# Substitutions in a minibinder against a Burkholderia AraC effector-binding domain

The target is an AraC effector-binding domain-containing protein from Burkholderia, possibly a single domain of it: MTEYRVEIRQARAIDVLAVDHVGPYPEINRAFDTLSAWIGERGLFGPETQCIGIFHDDPHTTPAEQLHAQACFALGPATASINVTPPVTHAAIAGGEHAVLVHRGPYADLQQAYDWLYGTWLPNSGRESADAPPFELYLNSPADTQPADLVTEIHVPLR

The starting design is a helical minibinder of 63 residues: NENRAVILYFQSWMGYPSASRFGDDEKAEKIRSLLRRLARQMREGLDPEEIQEIEDKLEEALQ

The two are predicted to dock like this:
């Protein structure tokens, strides 16, 4: 039913501000709440803002209470120069080749895209994933976009 | 103020994937509705009472 397409893209490195989340992935909104308040209180949000989730562990193989993710915002070229205080940290998404699935549709459908990407595409691609975690880049907002038209990039860094 | 509205905007936007992705459709639609109200306020002018109402309802919707 759903047709997936993967591009292999030479991606640029992305500097982000991050708050770590350890625990069930549905609760990552708590880390985003903290990070959003920290950034917003300092007036640092702008038109270059990119919303990113980094997911370090596979929920199929890691107990929920041990899952590690990072709530992230990229704030444009000066992101790495922003002075941070705990719990906000600097992180970097490495550049290089990424397998990129451009997902159009409701966020509820993202898990099946991951299952296909890792279970079907990657094994048949001749490539291997890098040690770096996959991440999601949210390209448009549910504020002005119907769920069926939401666009999310899933990035799997490649060796 | 303007910072508060922007904070609520990103909290609402990033709260929506958590609810939508993990099967709480009622919560997800509540959050999306509040996000749309907030986006309108940011475009057309901020009303402090409306922003306070949105914040209160977001706190109720986000567990």

The binder's first helix lies across the site. Its early turns meet the target's helical residues D33 to E41 and a nonpolar patch around F45, C51 and F73, while its later turns reach Y107, E136, Y138, Y25 and P26. The second helix leans against the target's loop from P142 to T145.

All structures and binding outcomes here are computational estimates, and none has been measured. Each trial makes one substitution in the binder and is compared with the parent sequence, the best design up to that point.

## Trial 1: R to E at position 21

Binder R21 rests against target Y107 and L110 and forms a salt bridge with E136. With glutamate, predicted binding is sharply reduced, and the complex cannot be modelled reliably. A negative charge near target E136 is a plausible liability, but the side chain also loses length and its guanidinium group.

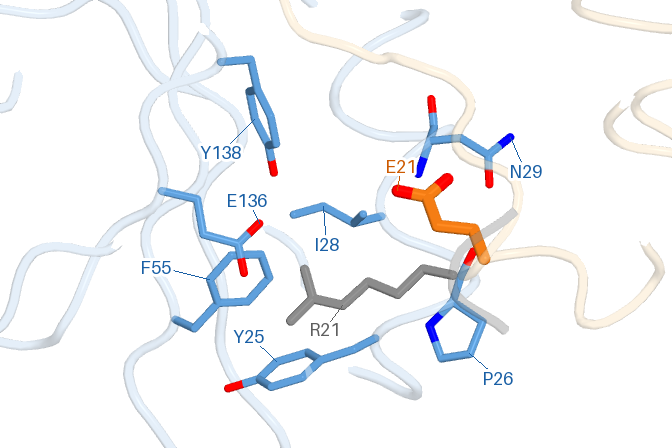
R to E at position 21, overlaid on the parent's pose near target E136 and Y138, with the old side chain gray, the new one orange and target residues blue. Here and below, any dashes link polar atoms that lie close in one sampled model; some don't hold up in repeat predictions, and the text doesn't count them.

## Trial 2: R to K at position 21

Lysine keeps the positive charge that R21 brings to target E136. The substitution is computed to be strongly unfavorable, again with no dependable placement of the binder. Charge alone therefore seems insufficient. Arginine's longer reach and flat guanidinium, able to lie against a ring and donate several hydrogen bonds, may be what both replacements lack.

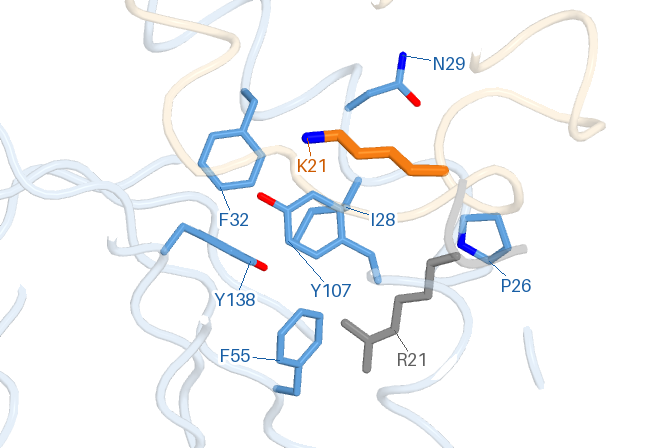
R to K at position 21, overlaid on the parent's pose near target F55, Y107 and Y138.

## Trial 3: F to V at position 22

Binder F22 touches target Y25 and P26 at one end of the interface. Predicted binding is essentially unchanged with valine, and the parent sequence stays. V22 reaches P26 but not Y25, while binder S18 gains a hydrogen bond to target N29. The ring's contact with Y25 may matter little, or the new bond may offset its loss.

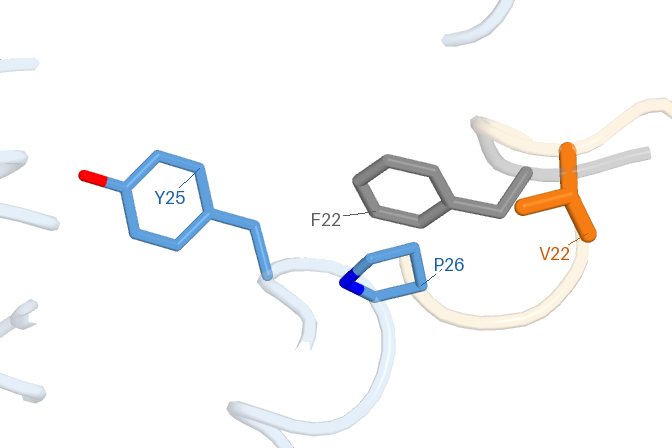
V replacing F at position 22, beside target Y25 and P26.

## Trial 4: Y to F at position 16

Binder Y16 lies against target Y107 and P142, and phenylalanine removes only its hydroxyl. This is expected to hurt badly, and the binder's position becomes uncertain. The parent shows no hydrogen bond from that hydroxyl to the target, so the contacts do not explain the result.

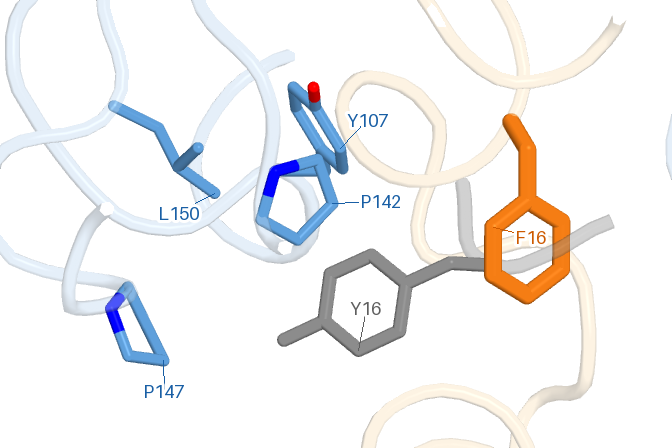
Y to F at position 16, overlaid on the parent's pose among target Y107, P142, P147 and L150.

## Trial 5: F to N at position 10

The ring of binder F10 sits among target F45, T49, C51 and F73. Asparagine is computed to be highly unfavorable and yields no trustworthy model of the complex. A short, polar amide probably cannot cover this largely nonpolar patch as a ring does.

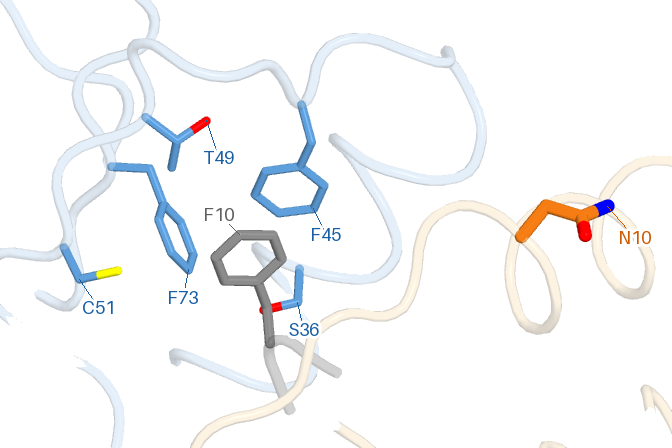
F to N at position 10, overlaid on the parent's pose near target F45, T49, C51 and F73.

## Trial 6: M to S at position 14

Binder M14 extends toward target F32, C51 and Y138. Serine reduces predicted binding by a wide margin. S14 retains only F32, and further along the helix binder N3 loses target G40 and binder I7 loses target S36. The short side chain likely leaves a hollow, which may loosen the seating of the whole helix.

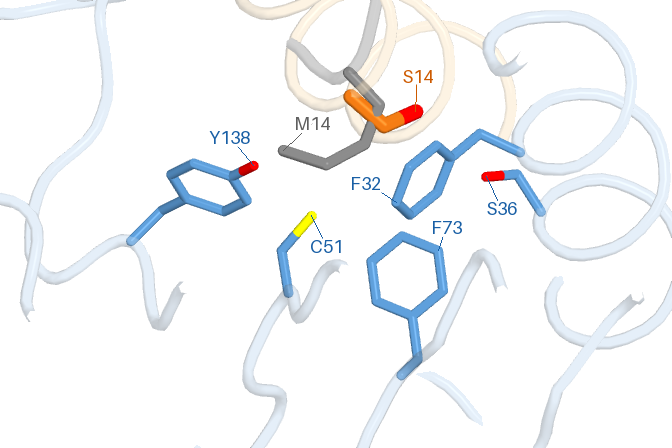
S replacing M at position 14, with target F32, C51 and Y138.

## Trial 7: I to Q at position 7

Binder I7 covers S36, A37, G40 and E41 on a target helix. Glutamine is expected to hurt, though less than the preceding substitutions. Q7 keeps all of these but E41. Binder M14 gains target F73, but binder N3 and Q11 lose their hydrogen bonds to the backbone of target G40 and D33. A compact hydrophobic group probably fits this shallow surface better than a flexible amide.

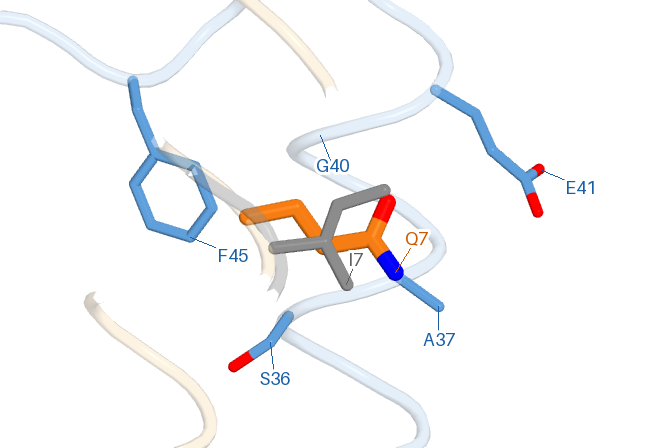
Q replacing I at position 7, against target S36, A37, G40 and E41.

## Trial 8: F to L at position 10

Leucine offers a hydrophobic but nonaromatic group to the patch under binder F10, formed by target F45, T49, C51 and F73. Predicted binding is greatly reduced. L10 reaches only F45, and binder I7 slips off target S36. Taken with asparagine, this suggests that the patch needs the breadth of a ring as well as nonpolar character.

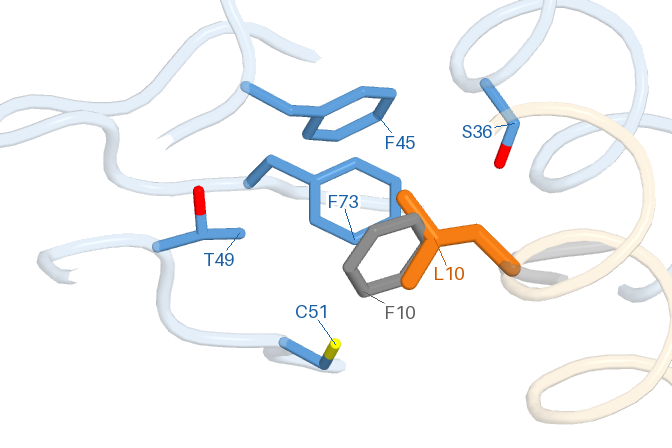
L replacing F at position 10, with target F45, T49, C51 and F73.

## Trial 9: L to F at position 35

Binder L35, in the second helix, nestles against target P142 and A143. Phenylalanine is computed to be very unfavorable. F35 holds only A143, and the first helix loses ground too: binder Y9 gives up its hydrogen bond to target S141, while I7 and F10 lose target E41 and C51, respectively. The ring may be too bulky here, shifting the binder on the site.

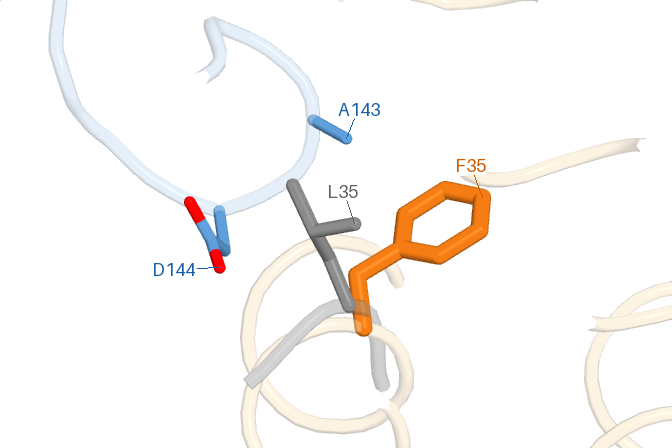
L to F at position 35 near target A143 and D144, with the parent laid onto the variant's pose.

## Trial 10: M to I at position 14

Isoleucine is about as large as M14, which contacts target F32, C51 and Y138. The substitution is expected to hurt severely, and no convincing arrangement of the complex emerges. Since serine also fares poorly, the position probably needs methionine's long, flexible reach. Isoleucine is shorter and branches close to the backbone.

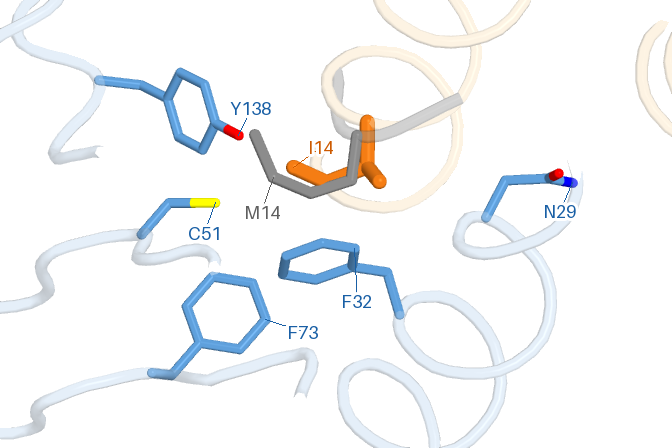
I replacing M at position 14, near target F32, C51, F73 and Y138.

## Trial 11: E to R at position 59

Binder E59 lies in the third helix and makes no persistent contact with the target. With arginine, predicted binding is improved, and this variant becomes the parent sequence. R59 also stays clear of the target, so contacts offer no explanation. An effect on the binder's overall charge or its own fold is possible but untested.

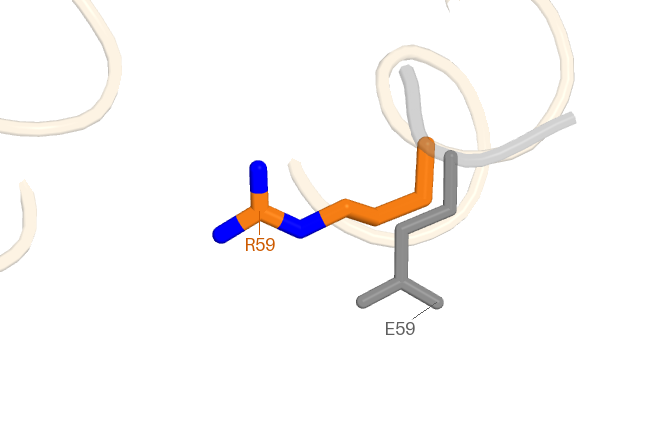
R replacing E at position 59, with no target residue close enough to draw.

## Trial 12: Q to G at position 11

Binder Q11 lies against target D33 and donates a hydrogen bond to its backbone. Relative to the new parent sequence, glycine is computed to be strongly unfavorable, leaving the binding geometry unresolved. Glycine both removes the side chain and tends to destabilize helices, and this trial cannot separate the two effects.

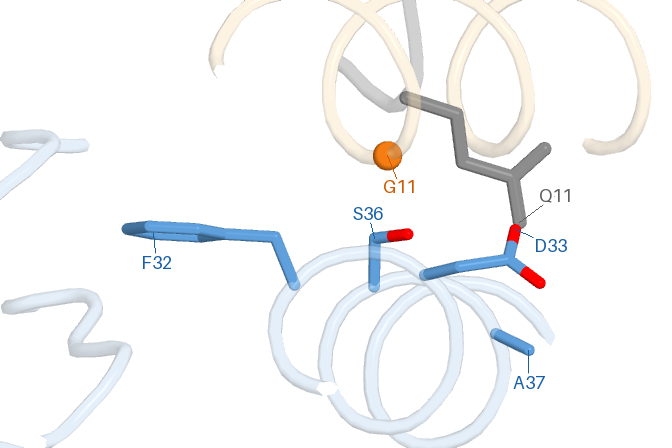
G replacing Q at position 11, near target F32, D33, S36 and A37.

## Trial 13: F to Y at position 10

Tyrosine adds a hydroxyl to the ring that sits among target F45, T49, C51 and F73. Predicted binding is about the same, so the parent sequence keeps F10. Y10 preserves these contacts, although binder Y9 loses touch with target A143. Set beside asparagine and leucine, this points to the aromatic ring as the important feature.

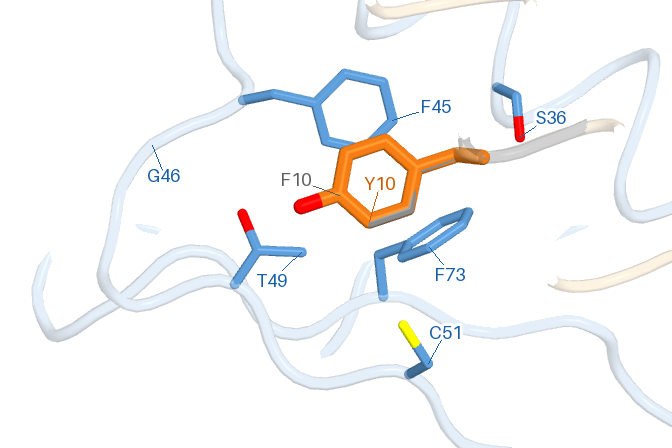
Y replacing F at position 10, among target F45, T49, C51 and F73.

## Trial 14: W to F at position 13

Binder W13 spans target C51, Y138, N140, S141 and P142. Phenylalanine reduces predicted binding. F13 keeps every partner except N140, which suggests that a single ring does part of the job but the broader indole fills the space better.

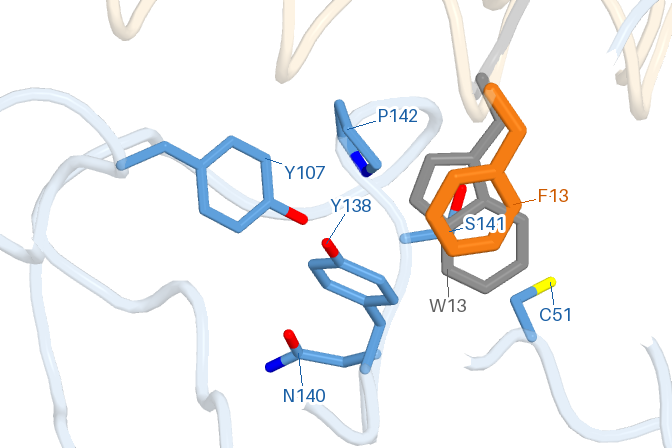
F replacing W at position 13, with target C51, Y138, N140, S141 and P142.

## Trial 15: P to Y at position 17

Binder P17, within the first helix, touches only target Y107. Tyrosine is computed to be favorable and joins R59 in the parent sequence. Y17 contacts both Y107 and Y138 of the target and hydrogen bonds to E136. Binder R21 gives up its salt bridge with E136 and instead hydrogen bonds to target Q111, while binder F10 and W13 lose target C51.

The gain likely comes from filling space between the target's tyrosines with a ring whose hydroxyl finds a partner. Removing proline may also steady the helix.

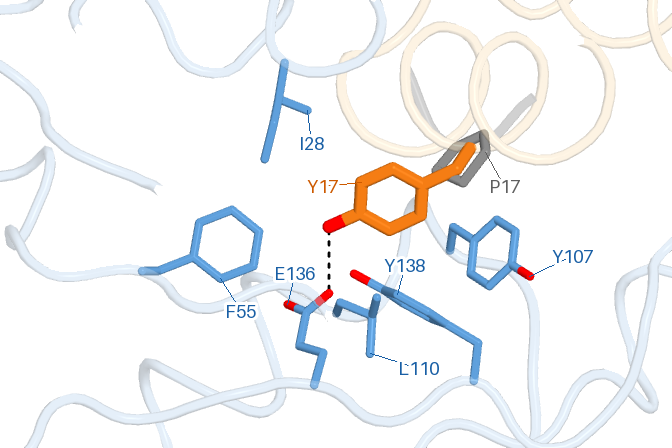
Y replacing P at position 17, among target Y107, E136 and Y138.

## Trial 16: L to N at position 35

Asparagine puts a polar group of similar size where binder L35 meets target P142 and A143. The substitution is computed to be roughly neutral and is not carried forward. N35 loses P142 but hydrogen bonds to target S141 and the backbone of A143. Elsewhere, binder Y9 loses target A143, and binder R21 loses its hydrogen bond to target Q111. Given the phenylalanine result, size seems to matter more here than polarity.

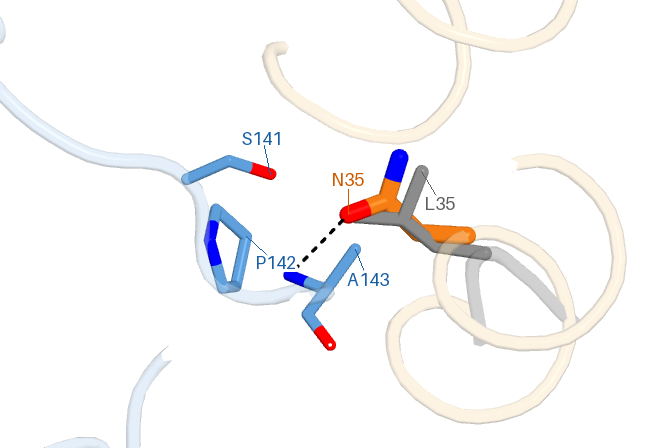
N replacing L at position 35, beside target S141, P142 and A143.

## Trial 17: R to V at position 36

Binder R36 touches target A143 and hydrogen bonds to its backbone. With valine, predicted binding is effectively unchanged, and the parent sequence stands. V36 still touches A143 without the hydrogen bond, and binder R32 no longer rests against target P142. These peripheral interactions probably contribute little.

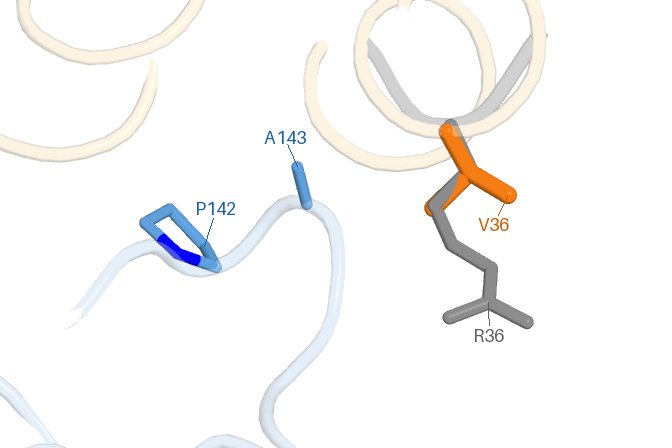
V replacing R at position 36, near target P142 and A143.

## The resulting design

The best design overall comes from trial 15 and has this sequence: NENRAVILYFQSWMGYYSASRFGDDEKAEKIRSLLRRLARQMREGLDPEEIQEIEDKLREALQ

It carries E to R at position 59 and P to Y at position 17. Its predicted binding is greatly improved over the start, and its interface is modelled with confidence.

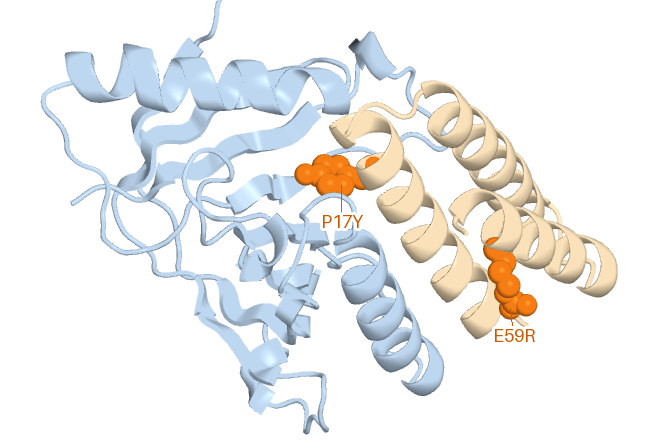
The whole final complex, with the target pale blue, the binder pale orange and the side chains that differ from the start as orange spheres.

## What this target wants from a binder

The predictions favor an interface carried by the binder's first helix, with large side chains matched to the surface. Position 10 wants F or Y against target F45 and F73, position 13 the breadth of W beside the target's N140 to P142 loop, and position 14 the reach of M toward target F32, C51 and Y138. Tyrosine is favored at 16 and at 17, where it hydrogen bonds to target E136. I at 7, Q at 11 and R at 21 are each preferred to the alternatives tried, as is R at 59, away from the interface.

The edges appear more forgiving, accepting V at 22 or 36 and N at 35. The predictions argue against shrinking the central side chains, even conservatively, and against glycine at 11, lysine or glutamate at 21, and a bulky ring at 35.